Reading a nanobody interface on an anti-sigma factor antagonist

The target, an anti-sigma factor antagonist from Succinatimonas: MKITPENFEKYTILTVEGRVDATTAETFYTQTAEFLEKDNKPLLLDFSNLEYISSAGLRSVLKIAKNCQTKHLFFACFALQKPVADVFKFSGFNTIIKIFADKDSAIASLTC

The starting binder, a nanobody: EVQLVESGGGLVQAGGSLRLSCVASGITIRDSLMAWYRQPPGNERDWVATIFDEFRLIADSVKGRFTVSRDNAKNTLYLQMNSLEPEDTATYYCWDFEHQIWGQGTLVTVSS

A model of the two together, with the target as the first chain:
């Protein structure tokens, strides 16, 4: 699992690659929380290269979303591959996590 | 062995209430992502509710009428259904994400 940050003036994009499973979910959460604390800006997760997410990974995403909500910061995920999108749909969490088809759609929602 | 057994279904008049139970064995529901689904006659299974940690998610179509809960001591998942309508007629299933298993279902029929 690899996280690559892109820090823009008004938001941060984190590209997440590989698998967020029981062995990587804590690292995913910790690294993401550090960026949120440092930058205190809207956070977008690029899932275009995320191949798998477990229930532990989903728990980490929900904790990040709650942290952003508490800070009144925009949070969204985008470009989910079908297996990962199905996890969010099957769990019903697509009803509380903002999900966009692509980067441009996610960035456009920041101005609304 | 992992097993889910639903109960509590039956015939009820519109406006009535039912509480469904899903008794789990072979897993500990406290640590599980679990959901309720329903399959109306001649239709696909639709997501109804999810419970995971402190999260309680309810489908928009039944929000305000249905609630999901669990009793960890009894290892039992519940679906409380209030203000039932004929459209709620379906076979109701509980589902465990980790093991990807379904119960056998319990039929709920709501009459006018």
């Amino acid at each position: 699992m690899k996280i690559t940050p892109e820090n823009f003036e008004k938001y941060t994009i984190l590209t997440v690659e590989g698998r967020v499973d029981a062995t990587t979910a804590e690292t995913f959460y910790t690294q993401t929380a550090e960026f949120l604390e440092k930058d205190n800006k809207p956070l977008l997760l690029d899932f275009s290269n995320l191949e798998y997410i477990s229930s532990a990974g989903l728990r980490s995403v929900l904790k990040i979303a709650k942290n952003c909500q508490t800070k009144h910061l925009f949070f969204a995920c985008f470009a989910l591959q079908k297996p990962v999108a199905d996890v969010f749909k099957f769990s019903g969490f697509n009803t509380i996590i903002k999900i966009f088809a692509d980067k441009d759609s996610a960035i456009a929602s920041l101005t609304c | 062995e992992v097993q889910l057994v639903e109960s509590g279904g039956g015939l009820v008049q519109a406006g009535g209430s039912l509480r469904l139970s899903c008794v789990a064995s072979g897993i500990t529901i406290r640590d599980s992502l679990m959901a309720w689904y329903r399959q109306p006659p001649g239709n696909e299974r639709d997501w109804v509710a999810t419970i995971f940690d402190e999260f309680r998610l309810i489908a928009d179509s039944v929000k305000g009428r249905f609630t999901v809960s669990r009793d960890n001591a009894k290892n039992t998942l519940y679906l409380q259904m209030n203000s039932l309508e004929p459209e709620d007629t379906a076979t109701y299933y509980c589902w465990d994400f980790e093991h990807q298993i379904w119960g056998q279902g319990t039929l709920v029929t709501v009459s006018s």

The site is mostly helical. One stretch of the target presents Ser54, Ser55, Leu58, Arg59 and Leu62, and another runs from Val87 through Phe90, Ser91 and Phe93 to Ile96. The binder meets them with its CDR loops and part of its framework, numbered sequentially here rather than by an antibody scheme. All structures and binding effects are computed, not measured, and may be mistaken. The starting binder is the first working design, and every substitution is made in the binder.

Does changing leucine 33 to asparagine and aspartate 53 to serine make a weaker predicted binder? Yes, far weaker. Leu33 in CDR1 rests against target Ser91, and Asp53 in CDR2 forms a salt bridge with target Arg59. The variant cannot be placed reliably on the target, so neither the new contacts nor each substitution's share can be judged. Both are discarded.

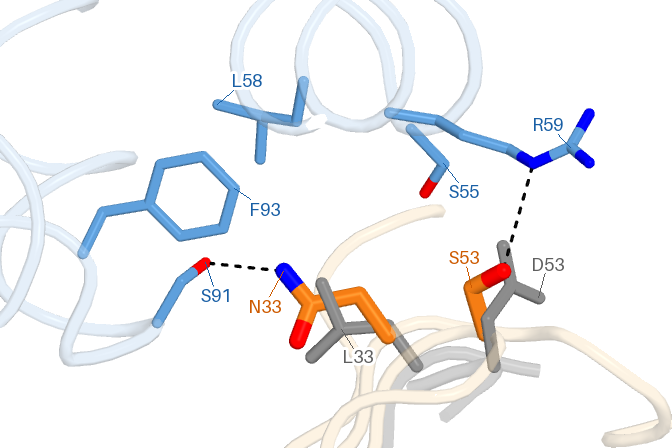
Leucine 33 to asparagine and aspartate 53 to serine near target Arg59 and Ser91, with old side chains gray, new ones orange and target residues blue. Here and below, any dashes link polar atoms that lie close in one sampled model; a bond that most other predictions lack is treated as absent in the text.

Would one anticipate poorer predicted binding from phenylalanine 55 to lysine, in CDR2? Yes, weaker binding is predicted. Lysine still touches target Leu62, but a flexible, charged chain is probably a poorer partner for leucine than an aromatic ring. The salt bridge from binder Glu54 to target Lys66 also disappears. Phe55 stays.

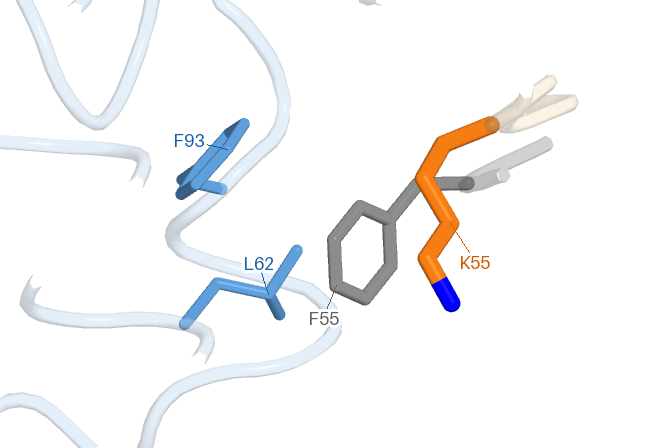
Phenylalanine 55 to lysine, with target Leu62 and Phe93.

Would phenylalanine 55 to asparagine with leucine 57 to histidine hurt the modelled grip? Yes, it is predicted to weaken. Asn55 still meets target Leu62, while His57 keeps target Ile96 but loses target Phe93. Both substitutions bring polar groups to a greasy patch, a plausible cost, and neither is kept.

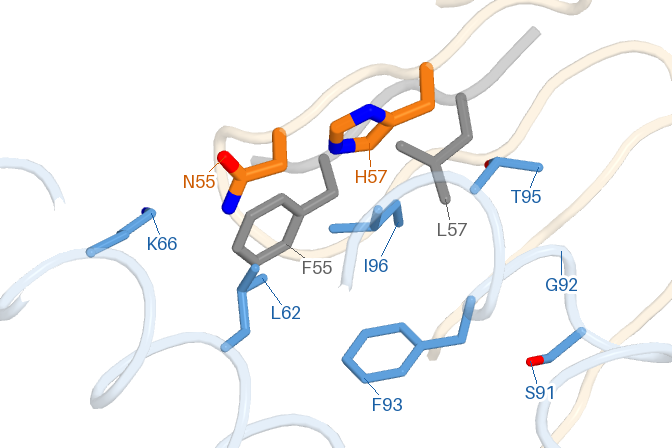
Phenylalanine 55 to asparagine and leucine 57 to histidine, with target Leu62, Phe93 and Ile96.

Is the binder predicted to be weaker with phenylalanine 97 to asparagine, in CDR3? Yes, it is. The ring lies against target Ser54, Ser55 and Val87, whereas asparagine offers only a hydrogen bond to that Ser55. Binder Tyr37 and Trp102 gain contacts, and the Glu54 salt bridge goes. The new bond apparently fails to repay the lost nonpolar packing, and the working design is unchanged.

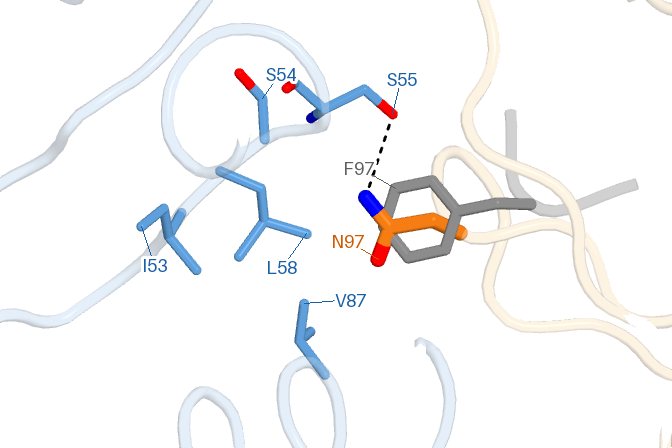
Phenylalanine 97 to asparagine, with target Ser54, Ser55 and Val87.

Should we expect serine 32 to aspartate with phenylalanine 52 to leucine to bind less well? No, we should expect better binding. Phe52 in CDR2 spans target Ser55, Arg59, Leu62 and Phe93, while leucine settles against target Leu58 and Arg59. In CDR1, Ser32 has no lasting contact, and Asp32 only grazes target Ser55. The backbone of binder Leu33 gains a hydrogen bond to that same target serine, though the Glu54 salt bridge is lost. The smaller residue at 52 may let the loops seat better, but the credit cannot be divided. This becomes the working design.

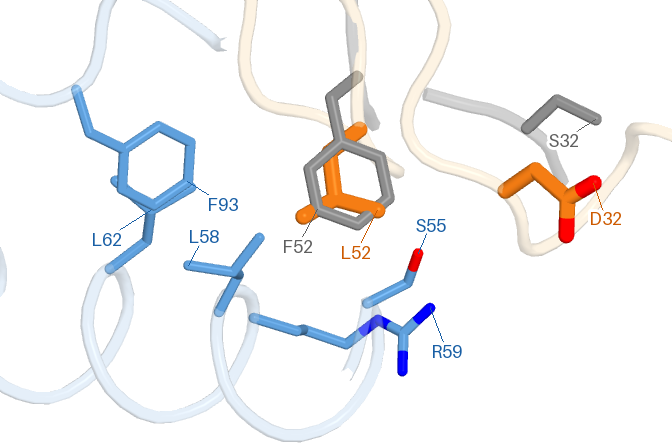
Serine 32 to aspartate and phenylalanine 52 to leucine, with target Ser55, Leu58 and Arg59.

Would aspartate 31 to glycine with phenylalanine 97 to leucine loosen the predicted hold? No, it is predicted to tighten. Position 31 in CDR1 bonds to target Arg59 through its backbone, which glycine does too. Leu97 keeps target Val87 but gives up the ring's contacts with target Ser54, Ser55 and Leu58. Meanwhile, binder Phe55 leaves target Lys63 and reaches target Phe93 and Ile96, perhaps a better hydrophobic fit. Both substitutions are carried forward, their separate effects unknown.

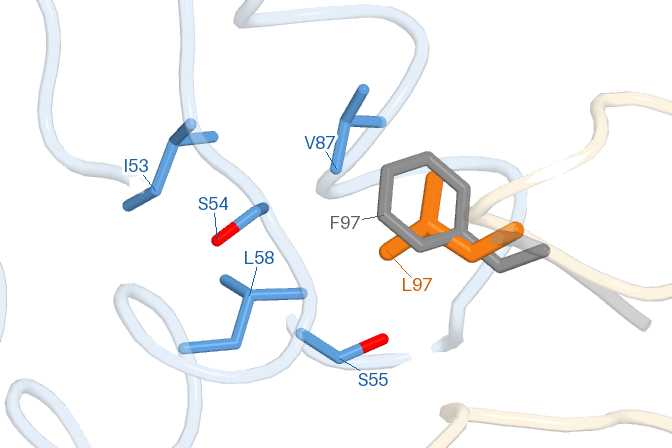
Phenylalanine 97 to leucine, with target Ser55, Leu58 and Val87.

Do leucine 33 to glutamate and leucine 57 to methionine make a weaker binder in the model? Yes, a much weaker one. Leu33 now nestles against target Ser91 and Phe93, and Leu57 against target Ile96. No dependable pose emerges for the variant. Burying a charge at 33 seems the likelier problem, although methionine is not tested alone. Both leucines remain.

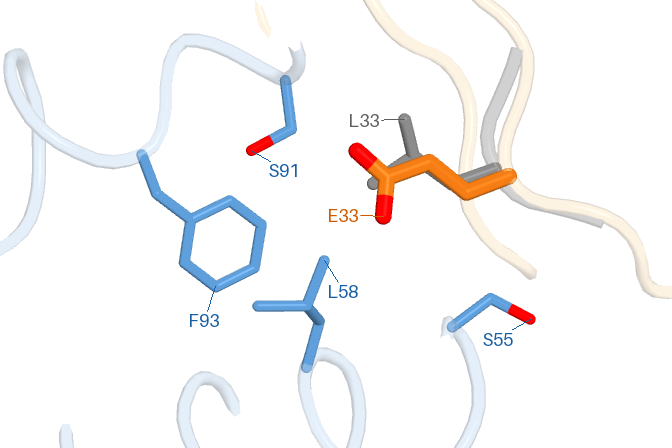
Leucine 33 to glutamate, with target Ser91 and Phe93.

Is phenylalanine 55 to valine with glutamate 98 to glutamine expected to bind less well than the working design? Yes, weaker binding is predicted. The short valine reaches target Leu62 but not target Phe93 or Ile96. Glu98 in CDR3 hydrogen-bonds to the backbone and side chain of target Ser55, whereas neutral glutamine makes no lasting contact. Either loss could explain the result, and the pair is dropped.

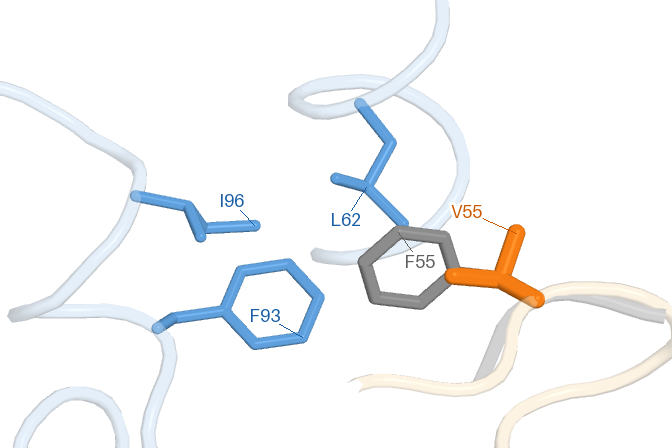
Phenylalanine 55 to valine, with target Leu62, Phe93 and Ile96.

Would leucine 33 to asparagine, on its own, hurt the computed grip? Yes, predicted binding falls sharply. Asparagine hydrogen-bonds to target Ser91 but loses leucine's packing there and on target Phe93, along with the backbone bond to target Ser55. Binder Phe55 also slips off target Phe93 and Ile96. Since the two side chains are similar in size, leucine's nonpolar character probably matters, and it is retained.

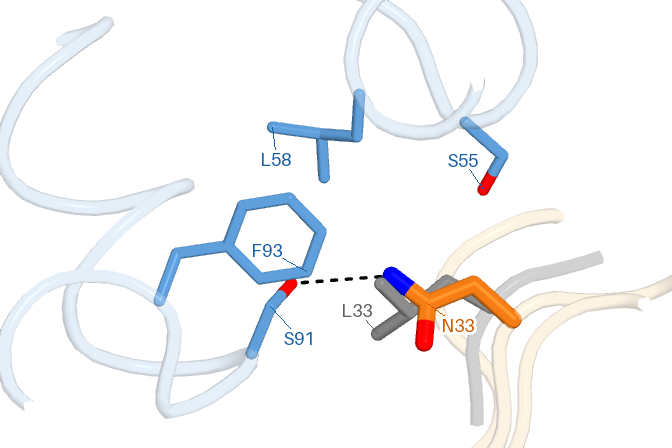
Leucine 33 to asparagine, with target Ser55, Ser91 and Phe93.

Does leucine 52 to serine leave a weaker predicted binder? Yes, by a wide margin. Serine abandons target Leu58 and Arg59 and merely brushes target Ser55. Target Arg59 also loses its bonds to binder Gly31 and Asp53. Leucine seems to supply nonpolar bulk that holds this region in place, so it stays.

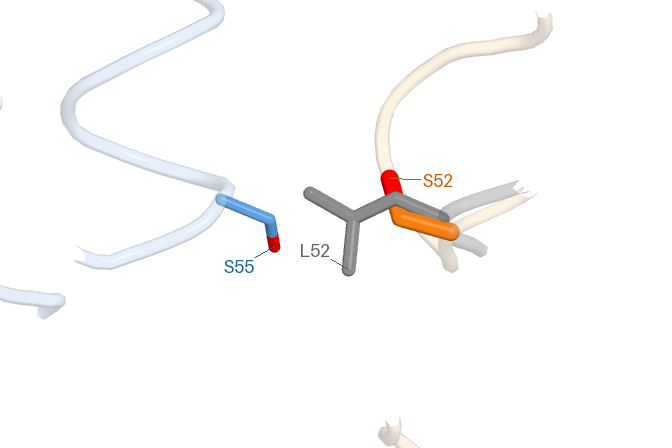
Leucine 52 to serine near target Ser55, with the old binder laid onto the new pose.

Should we expect phenylalanine 55 to tryptophan with tryptophan 95 to phenylalanine to bind less well? Yes, far weaker binding is expected. Despite its size, Trp55 keeps only target Leu62, losing target Phe93 and Ile96. In CDR3, Trp95 leans on target Phe90, but the smaller Phe95 finds no steady partner. Aromatic rings appear not to be interchangeable at one or both positions, and neither substitution is adopted.

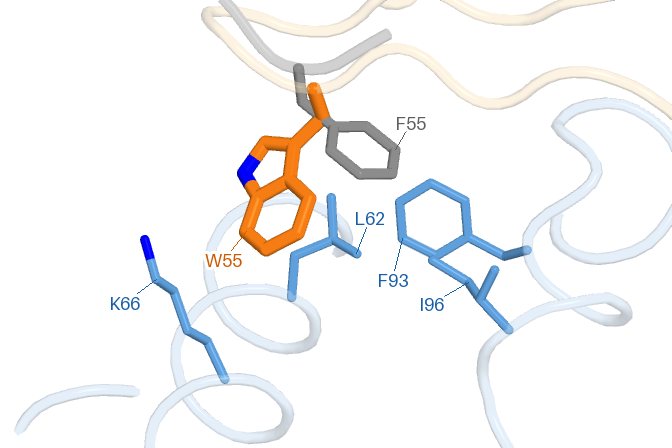
Phenylalanine 55 to tryptophan, with target Leu62, Phe93 and Ile96.

Would glycine 31 to aspartate with leucine 33 to phenylalanine harm the modelled hold? Yes, it is predicted to weaken greatly. Asp31 preserves the backbone bond to target Arg59. Phe33 touches target Phe93 but loses target Ser91 and the backbone bond to target Ser55, and binder Thr50 stops pressing against target Ser91. The ring may be too bulky, though restoring aspartate could also contribute. The working design stands.

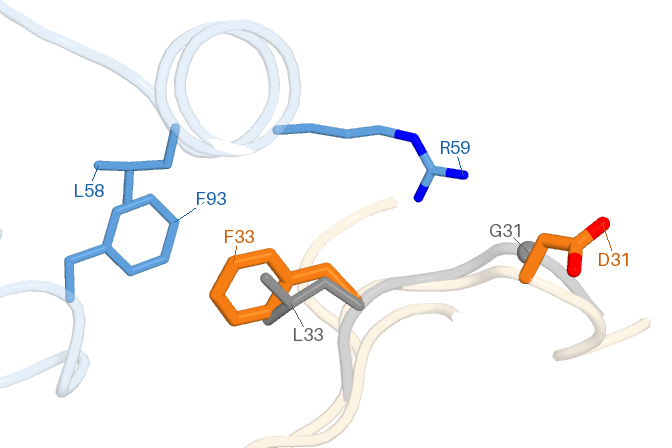
Glycine 31 to aspartate and leucine 33 to phenylalanine near target Leu58, Arg59 and Phe93, with the old binder laid onto the new pose.

Is the binder predicted to be weaker with phenylalanine 55 to aspartate and leucine 97 to glutamine? Yes, much weaker. Asp55 gains a salt bridge to target Lys66 but leaves target Phe93 and Ile96. Gln97 keeps target Val87, adds target Leu58 and hydrogen-bonds to target Ser55, while binder Glu98 loses its hold on that serine. The new polar bonds seem to come at the expense of better interactions, and both substitutions are set aside.

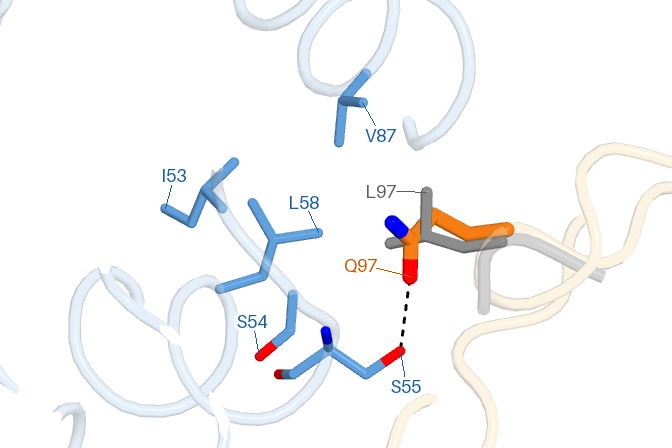
Leucine 97 to glutamine, with target Ser55, Leu58 and Val87.

Would one anticipate poorer modelled binding from aspartate 32 to alanine with leucine 57 to phenylalanine? Yes, far poorer binding is predicted. Alanine, like aspartate, only skims target Ser55. Phe57 keeps target Ile96 and adds target Leu62, but binder Phe55 loses target Phe93 and Ile96, so the rings may compete for space. The contacts do not reveal what removing the charge at 32 does. Neither is kept.

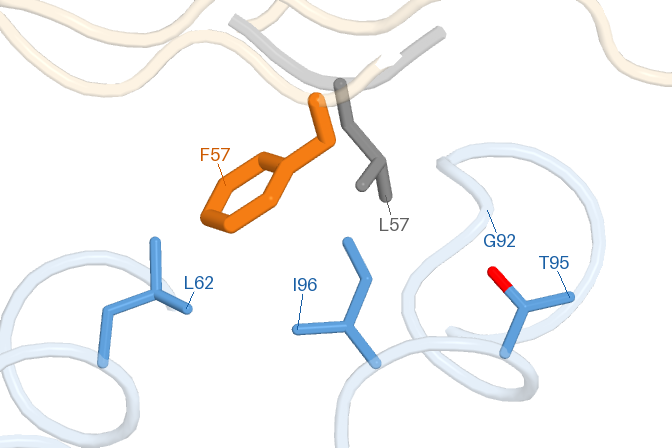
Leucine 57 to phenylalanine, with target Leu62 and Ile96.

Would phenylalanine 55 to tyrosine with leucine 97 to phenylalanine hurt the predicted grip? Yes, a large drop is predicted. Tyr55 retains only target Leu62, perhaps because its hydroxyl suits the patch around target Phe93 and Ile96 poorly. Phe97 adds target Ser54 and Ser55 to its contact with target Val87, while binder Glu98 fits less snugly against that Ser55. Either substitution could be responsible, and both are dropped.

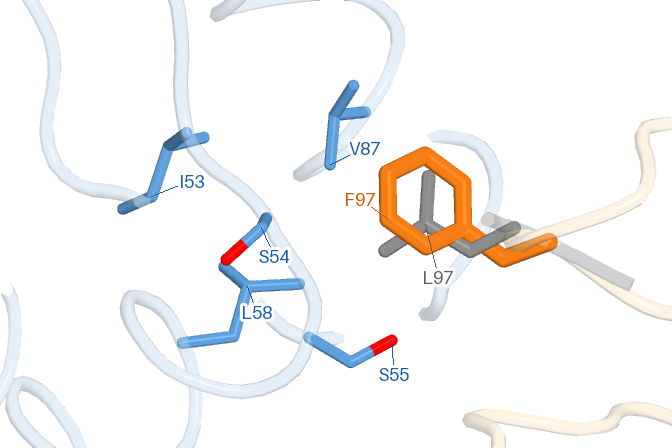
Leucine 97 to phenylalanine, with target Ser54, Ser55 and Val87.

Does glutamate 98 to aspartate make a weaker predicted binder? Not weaker; it is predicted to be stronger, in fact. Aspartate lies against target Ser55 and hydrogen-bonds to its backbone and side chain, just as glutamate does. The contacts therefore do not explain the gain, though a shorter chain may give up less freedom on binding. This becomes the working design.

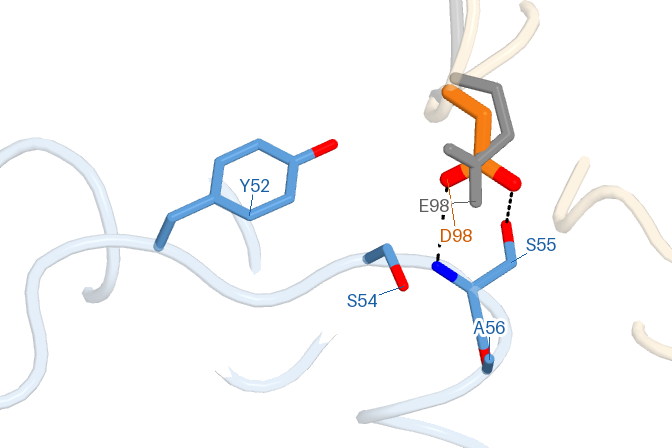
Glutamate 98 to aspartate, with target Ser54, Ser55 and Ala56.

That design is the best overall, carrying Gly31, Asp32, Leu52, Leu97 and Asp98. Its interface is modelled with confidence, and it is predicted to bind far better than the starting binder.

Its sequence is: EVQLVESGGGLVQAGGSLRLSCVASGITIRGDLMAWYRQPPGNERDWVATILDEFRLIADSVKGRFTVSRDNAKNTLYLQMNSLEPEDTATYYCWDLDHQIWGQGTLVTVSS

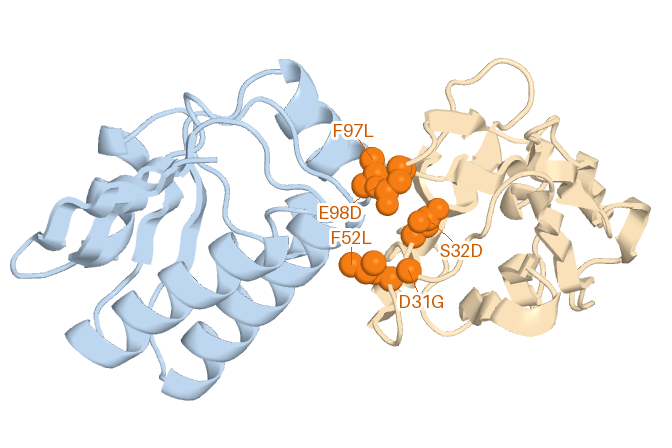
The whole final complex, with the target pale blue, the binder pale orange and the side chains that differ from the start as orange spheres.

The predictions favor well-fitted nonpolar side chains on this target. The clearest cases are binder Leu33 against target Ser91 and Phe93, and binder Leu52 against target Leu58 and Arg59. They also favor binder Phe55 across target Leu62, Phe93 and Ile96. With less direct evidence, they support binder Leu57 beside target Ile96, Leu97 beside target Val87 and Trp95 against target Phe90.

Among polar contacts, they favor a short acidic residue at binder position 98 for target Ser55. The best design also holds target Arg59 with binder Asp53 and the Gly31 backbone, while framework Tyr37 and CDR2 Thr50 bond to the backbone of target Phe90 and Ser91, respectively.

The predictions argue against polar replacements at binder positions 33, 52, 55 and 97, even those that gain a hydrogen bond or salt bridge. Larger rings at 33, 55, 57 and 97 also appear in designs predicted to be much weaker, although each comes paired with another substitution.